The target was the ATP synthase epsilon chain from the Microgenomates group, or possibly one domain of it. The site lay across several β-strands and their adjoining loops, and the binder was a 71-residue minibinder that met it with two helices.

Target sequence: MAKNNTFLLEIISPQGAIFQGEVDSVSIPTFQGIITVLPHHIPLFTKLIEGEVHIKDDGHETTVVISGGFLEVKRDSTHILSDYAIRAESIEMAKSEEKKREAEEKLKQKLSNEDFTIADKDLKLSILELKVAQKMRRKQRM

Starting binder sequence: SEEEEEEEEREEILRRMEWVENFMREKMKEMLEELEEAEDEEEKEQILELMSDLKDFGESNLRQLQERLEQ

Structure prediction before any mutation:
């Protein structure tokens, strides 16, 4: 009932603070594998890879997509710093469909293959965002 | 007003840049101390690699913030 065993989690990027709050646990994609941070975890500073951060608080799960970055675990707080991070709830199907619509318009304009080199990075991230959104909808139906 | 909102956004970006700079300085200092105390070559190499990665990350992060500041 009471939440006696939590820690402060902050997820920060140049776009702003993506998450700030006390949580029960967080699962994070590090360079050496996925780890789960619980309250009173030993200090840790390590590099992160692109992936999903899963946050649990009082039975609720929040998912944040990151492009990599750094993890700092302290006794009572944890910081995730990334160049790009976005909450799964903020990834709306309309935003993903706008990206698809924009890509379709560029294809209709018959842009050269050179133009696609720049878009490749954005496409990989968009695919990850769609997978996360679809995963969220399947869990909610259950 | 729009002018007040733009000024508040710029101030927030500047505060965030300062936070990143202080964070980087603090972590680099801590890792330098760990490097001086390390006796194992593998440990030293891991610390140096992490410091290099952190430096590149910090520069990228600050560059993105600077770009937001310049609009």

All structures and binding changes described here were computed predictions, not measurements.

In the starting model, binder helix 1 placed Trp19, Phe23 and Met31 along a hydrophobic surface formed by target Ile12, Leu81 and Phe45. Helix 2 laid Leu50, Leu54 and Phe57 against target Phe70 and continued past target Pro14. Target Lys47, Glu72 and Asp83 supplied charged partners. Each round introduced substitutions into the incumbent, the best binder up to that point.

## Round 1: position 46

The substitution p.Gln46Glu placed a negative charge at a helix 2 position that had no persistent contact with the target. With this change, predicted binding was comparable to that of the starting design, which remained the incumbent. The glutamate found no steady partner either, which probably explained why its charge mattered little.

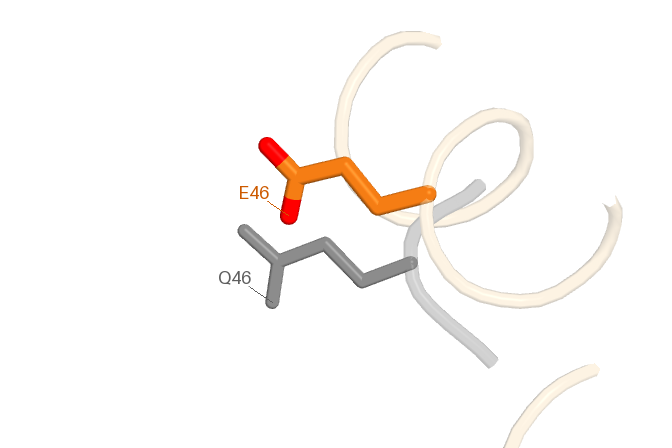
The p.Gln46Glu site, with the old side chain in gray and the new in orange; target residues, blue in other close-ups, were too distant to draw. The close-ups each come from a single predicted structure, whose polar contacts are dashed; the text goes by what most predictions agree on, which may be fewer bonds.

## Round 2: position 54

Binder Leu54, which rested against target Phe45 and Phe70, was replaced through p.Leu54Arg. The model suggested that this left affinity far lower than before, and the variant was discarded. No reliable bound arrangement emerged. A likely cause was the cost of burying a charged group where leucine had matched two hydrophobic rings.

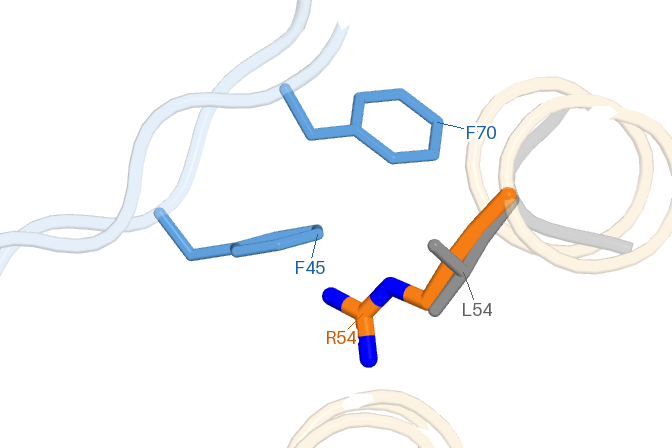
The p.Leu54Arg site beside target Phe45 and Phe70.

## Round 3: positions 50 and 64

This round combined p.Leu50Thr and p.Gln64Met. Binder Leu50 had touched target Phe70, while Gln64 had lain against target Pro14 and hydrogen-bonded to Asp83. Compared with the incumbent, the variant showed essentially no change in predicted affinity and was not retained.

Thr50 only grazed target Phe45 and Phe70, and Met64 contacted Pro14 and Asp83 without the hydrogen bond. Binder Arg16 shifted from target Gly16 to Ile12. Both substitutions may have been tolerated, or their effects may have cancelled.

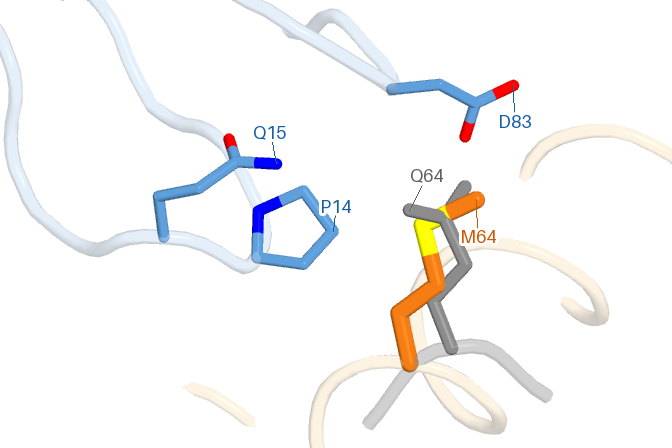
The p.Gln64Met site with target Pro14, Gln15 and Asp83.

## Round 4: position 16

In helix 1, p.Arg16Tyr replaced an arginine lying over target Gly16. The tyrosine form was predicted to perform on a par with the incumbent, which stayed in place. Tyr16 kept the same contact, and binder Arg68 gained a hydrogen bond to the backbone of target Gln15. A positive charge therefore seemed dispensable at position 16.

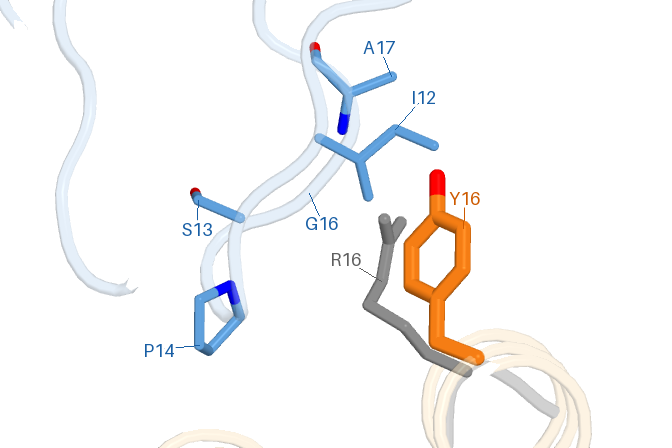
The p.Arg16Tyr site near target Ile12, Pro14 and Gly16.

## Round 5: positions 50 and 64

The pair p.Leu50Gln and p.Gln64His altered the binder's contacts with target Phe70 and with target Pro14 and Asp83, respectively. With both made, binding was expected to be much poorer, and neither was kept. The binder could not be placed with confidence. A polar amide beside Phe70 or a poorly fitting ring near Asp83 might have been responsible, but the two could not be separated.

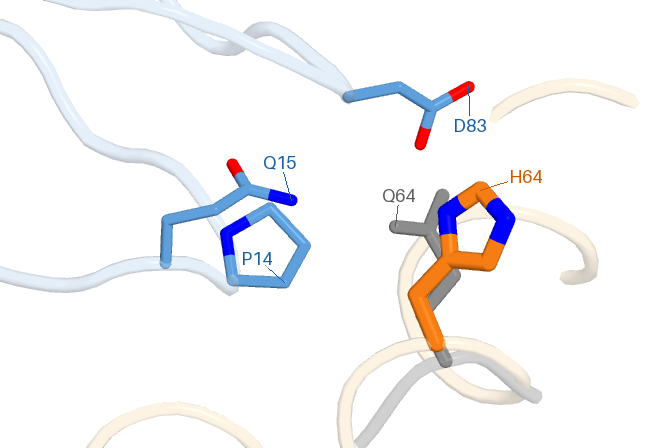
The p.Gln64His site with target Pro14, Gln15 and Asp83.

## Round 6: positions 23 and 31

Helix 1 received p.Phe23Leu and p.Met31Ile. Phe23 had spanned target Phe45, Glu72 and Leu81, and Met31 had also leaned on Phe45. The model indicated lower affinity than before, so the incumbent stood. Leu23 reached only Leu81, and Ile31 scarcely met Phe45. Both replacements were hydrophobic, which suggested that the pair lacked the reach or shape to cover that ring.

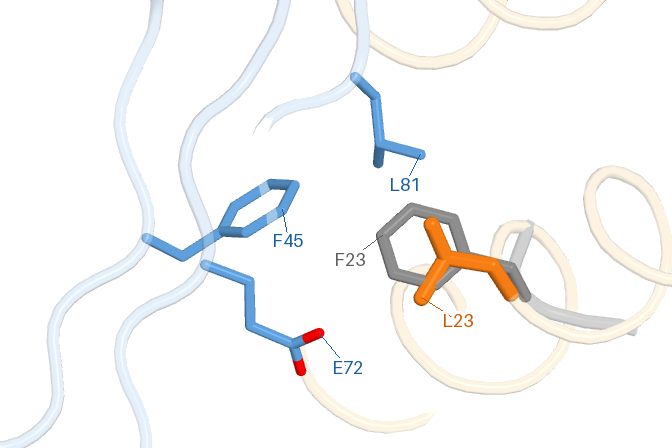
The p.Phe23Leu site among target Phe45, Glu72 and Leu81.

## Round 7: positions 19 and 60

Here p.Trp19Leu shrank a residue seated on target Ile12 and Leu81, while p.Ser60Tyr enlarged one hydrogen-bonded to target Asp83. Relative to the incumbent, this binder showed a loss of predicted affinity and was set aside. Its placement was too uncertain for contacts to be assigned. Loss of the broad indole surface and crowding by tyrosine were both plausible causes.

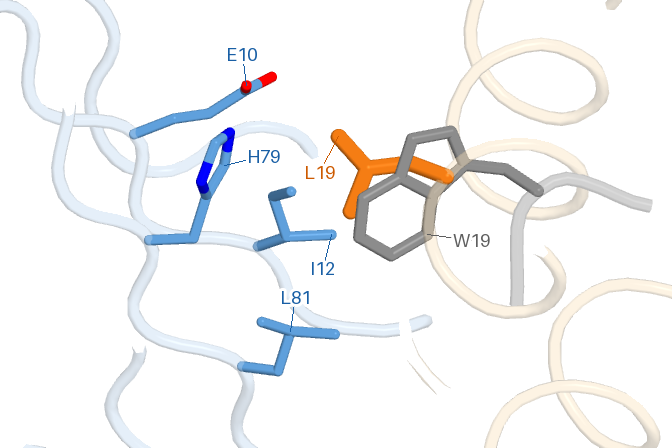
The p.Trp19Leu site with target Glu10, Ile12, His79 and Leu81.

## Round 8: position 50

The substitution p.Leu50Phe put an aromatic ring in place of the leucine adjoining target Phe70. In the model, this form performed about as well as the incumbent and was not adopted. Phe50 reached target Phe45, Thr46 and Phe70, but binder Met31 and Asp53 lost their packing against target Phe45 and Lys47, respectively. The larger ring appeared to trade existing contacts for new ones.

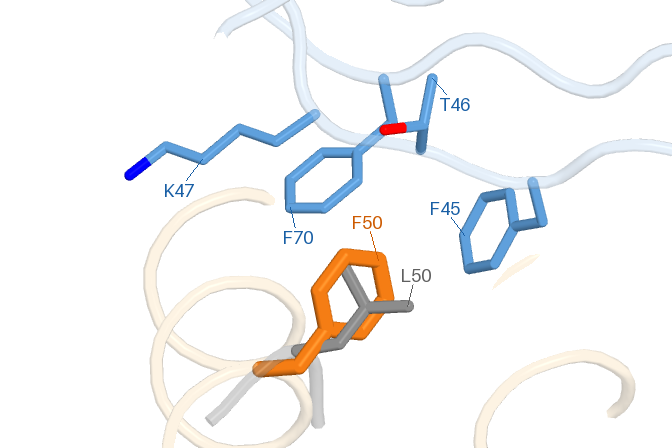
The p.Leu50Phe site with target Phe45, Thr46, Lys47 and Phe70.

## Round 9: position 64

With p.Gln64Glu, an acid replaced the amide that touched target Pro14 and hydrogen-bonded to Asp83. Binding was predicted to be poorer, and the incumbent was unchanged. Glu64 stayed against Pro14 but bonded to target Gln15 instead, and binder Ser60 also lost its hydrogen bond to Asp83. Repulsion between the two carboxylates was a likely explanation.

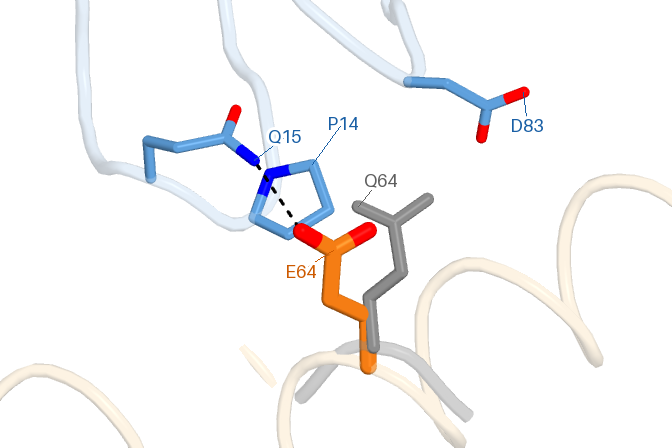
The p.Gln64Glu site with target Pro14, Gln15 and Asp83.

## Round 10: position 64

The substitution p.Gln64Asn kept the amide that had engaged target Asp83 but shortened the side chain by one methylene. The model put affinity lower than before, and the variant was dropped. Asn64 still touched target Pro14, and binder Arg16 gained contact with target Ile12, but neither Asn64 nor binder Ser60 bonded to Asp83. Reach probably mattered, consistent with the longer methionine having maintained contact with Asp83 in round 3.

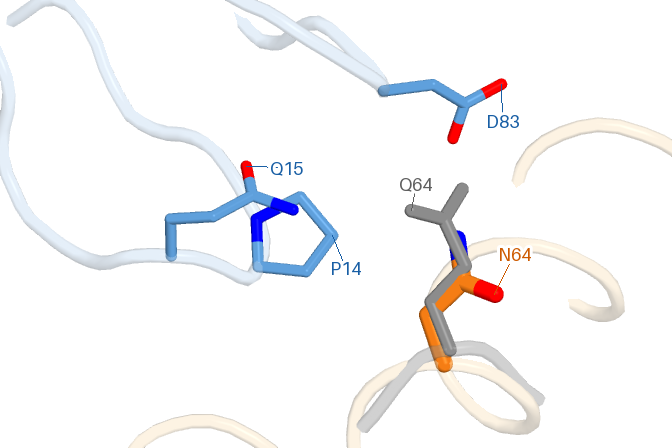
The p.Gln64Asn site with target Pro14, Gln15 and Asp83.

## Round 11: position 31

This time p.Met31Ile was made alone, at the helix 1 residue resting on target Phe45. Compared with the incumbent, the variant showed a loss of computed affinity and was not kept. Ile31 again made only glancing contact, suggesting that a short, branched side chain could not replace methionine's flexible reach. This substitution could thus have accounted for the loss in round 6, leaving the effect of p.Phe23Leu unresolved.

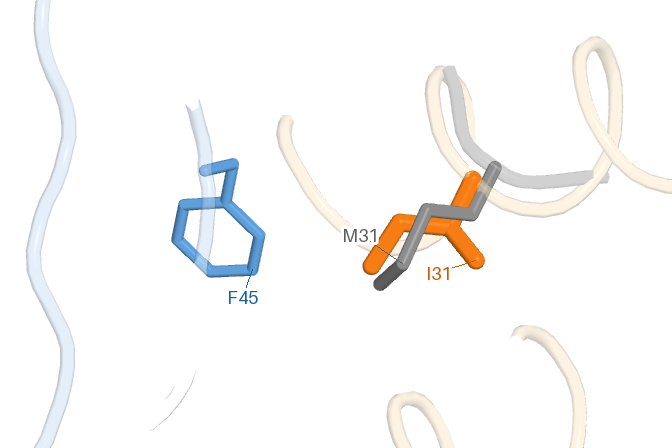
The p.Met31Ile site beside target Phe45.

## Round 12: position 61

In helix 2, p.Asn61Met replaced a small polar residue whose only partner was target Pro14. The methionine form was predicted to perform better than the starting design and became the incumbent.

Met61 extended across target Ile12, Ser13 and Pro14, probably burying nonpolar surface that asparagine had left uncovered. The hydrogen bond from binder Ser60 to target Asp83 disappeared here too, so its loss alone was unlikely to explain rounds 9 and 10.

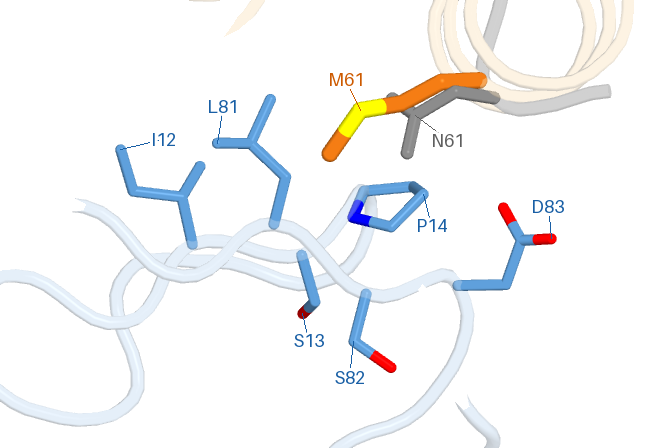
The p.Asn61Met site with target Ile12, Ser13, Pro14 and Leu81.

## Round 13: positions 16 and 23

The new incumbent received p.Arg16Leu and p.Phe23Arg. Its Arg16 had contacted target Ile12 and Gly16, and its Phe23 had covered target Phe45, Glu72 and Leu81. With these changes, binding was expected to be poorer, and both were discarded.

Leu16 retained only Ile12. Arg23 formed a salt bridge with Glu72, but gave up the ring's packing and approached the positive charge of target Lys74. That exchange was plausibly unfavorable, although a contribution from Leu16 could not be excluded.

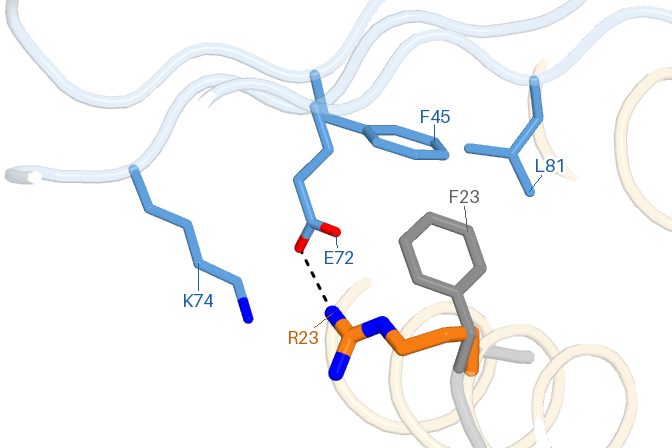
The p.Phe23Arg site with target Phe45, Glu72, Lys74 and Leu81.

## Round 14: position 64

The substitution p.Gln64Lys introduced a positive charge where glutamine had met target Pro14 and hydrogen-bonded to Asp83. The model suggested that affinity was higher than before, and Lys64 joined Met61 in the incumbent. Lysine preserved the Pro14 contact and formed a salt bridge with Asp83. It appeared to offer both the length that asparagine lacked and a complementary charge, opposite to that of glutamate.

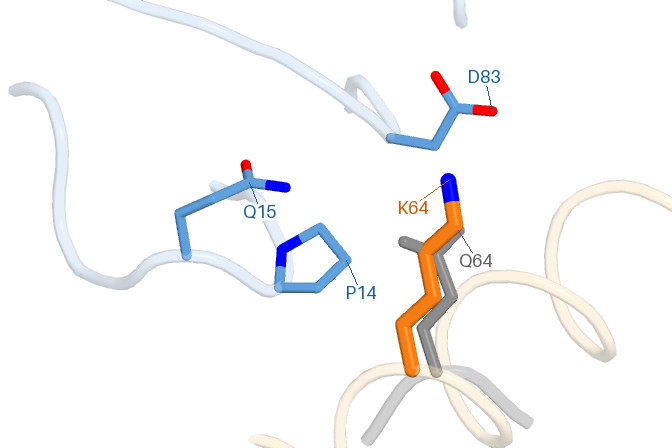
The p.Gln64Lys site with target Pro14, Gln15 and Asp83.

## Round 15: position 53

Binder Asp53, which lay against target Lys47 and formed a salt bridge with it, was changed by p.Asp53Tyr. The resulting binder showed lower predicted affinity than the incumbent and was not carried forward. Tyr53 contacted target Lys47 and Phe70 but could not form the ion pair. The added aromatic contact apparently did not compensate for the lost charge.

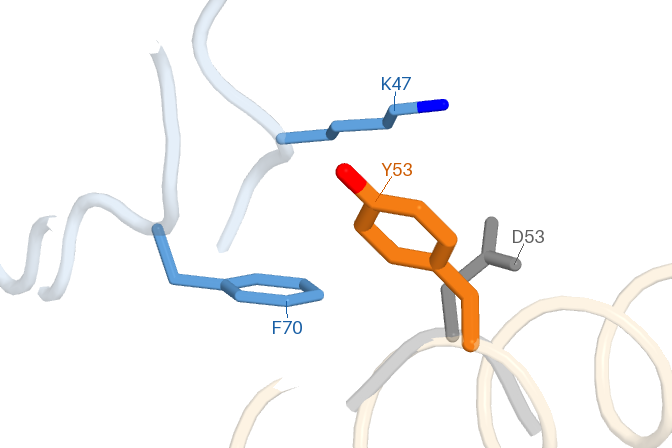
The p.Asp53Tyr site beside target Lys47 and Phe70.

## Round 16: positions 27 and 61

This round paired p.Lys27Asn with p.Met61Phe. Binder Lys27 had touched target Phe45 and formed a salt bridge with Glu72, while Met61 by now covered target Ile12, Ser13, Pro14 and Leu81. The doubly substituted form outperformed the incumbent in the model and replaced it.

Asn27 stayed on Phe45 and hydrogen-bonded to Glu72, and Phe61 kept methionine's partners. Elsewhere, binder Arg68 gained a hydrogen bond to the backbone of target Gln15, binder Glu26 came near the like-charged Glu72, and binder Leu50 lost a contact with Phe45. A rigid ring at position 61 may have filled the same patch more snugly, but neither substitution was tested alone.

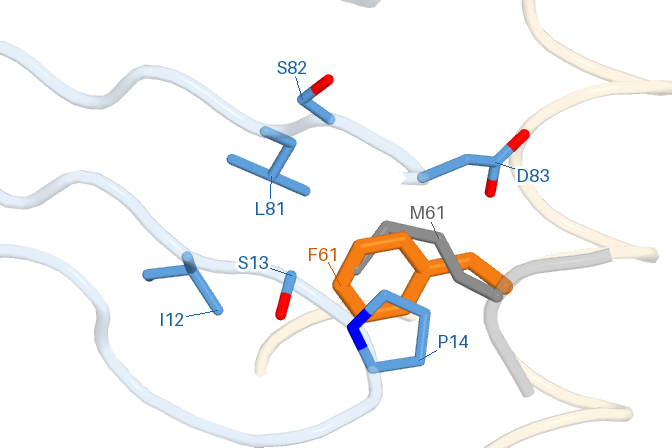
The p.Met61Phe site with target Ile12, Ser13, Pro14 and Leu81.

## Round 17: positions 26 and 27

Adjacent helix 1 residues were changed by p.Glu26Arg and p.Asn27Phe. Glu26 had paired with target Lys74 while sitting near target Glu72, and Asn27 had engaged target Phe45 and Glu72. With both changes made, modelled binding was comparable, and the incumbent was retained.

Arg26 paired with Glu72 but sat near Lys74, so either charge brought an attraction and a repulsion. Phe27 spread over target Phe45, Thr46 and Phe70. Binder Val20, Phe23 and Glu30 gained contacts, whereas Met31 and Leu54 lost target Phe45 and Leu50 lost target Phe70. Packing seemed to have been redistributed without net benefit.

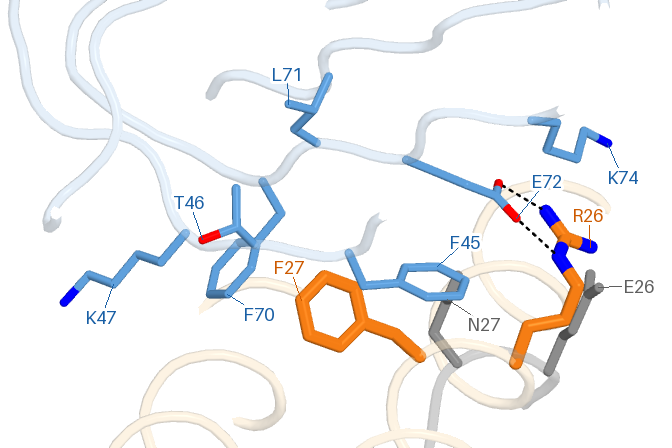
The p.Asn27Phe and p.Glu26Arg sites with target Phe45, Thr46, Phe70, Glu72 and Lys74.

## Round 18: positions 27 and 61

The substitutions p.Asn27Met and p.Phe61Leu removed, respectively, the amide bonded to target Glu72 and the ring covering target Ile12, Ser13, Pro14 and Leu81. The model suggested that affinity was far lower than before, and the incumbent stood.

Met27 contacted target Phe45, Phe70, Leu71 and Glu72 without the hydrogen bond. Leu61 touched Pro14, Leu81 and Asp83 but no longer Ile12 or Ser13. Although binder Arg16, Trp19 and Val20 gained contacts, Phe23 and Leu54 lost target Phe45 and Leu50 lost target Phe70. Reduced coverage at position 61 or disturbed packing around position 27 could have contributed, though similar packing losses had been tolerated in round 17.

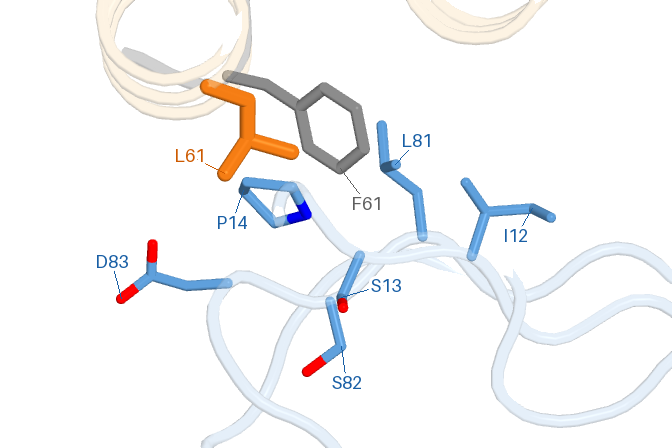
The p.Phe61Leu site with target Ile12, Ser13, Pro14, Leu81 and Asp83.

## The resulting design

The best design was that of round 16, carrying p.Lys27Asn, p.Asn61Phe and p.Gln64Lys relative to the start. It was predicted to bind far better than the starting design, and its interface was modelled with confidence.

Final binder sequence: SEEEEEEEEREEILRRMEWVENFMRENMKEMLEELEEAEDEEEKEQILELMSDLKDFGESFLRKLQERLEQ

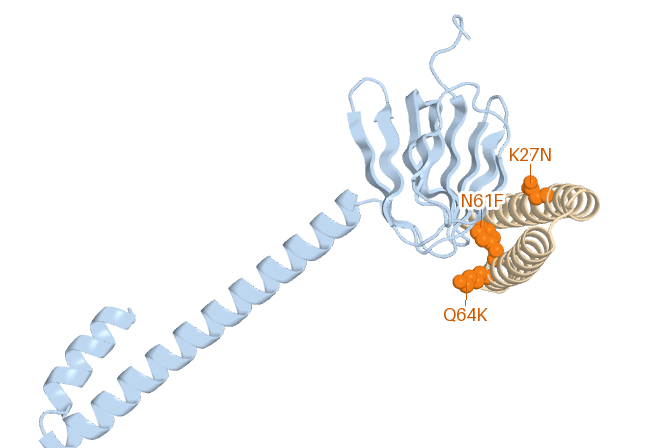
The whole final complex, with the target in pale blue, the binder in pale orange and the side chains that differed from the start as orange spheres.

The predictions favored a continuous hydrophobic face on the binder: Trp19 over target Ile12, His79 and Leu81, Phe23 and a long, flexible Met31 on target Phe45, Leu54 against target Phe45 and Phe70, and Phe57, which was never varied, across target Phe70 and Leu81. At position 61 they favored a large nonpolar side chain reaching target Ile12 and Ser13 as well as Pro14, either methionine or, together with Asn27, phenylalanine.

Around that face, they favored complementary charges, with an acid at binder position 53 for target Lys47 and a long, basic residue at position 64 for target Asp83. Binder Asn27 hydrogen-bonded to target Glu72, and Arg68 to the backbone of target Pro14 and Gln15. Binder positions 16, 46 and 50 accepted some variation without gain.

The predictions argued against a charge at position 54, a shorter branched residue at 31, a short or acidic residue at 64, and exchanging the salt bridge at 53 for bulk. Variants that lost the aromatic ring at 19, 23 or 61 also fared worse, though always alongside a second substitution. Extra rings near target Phe45 and Phe70 brought no predicted benefit when they displaced packing already in place.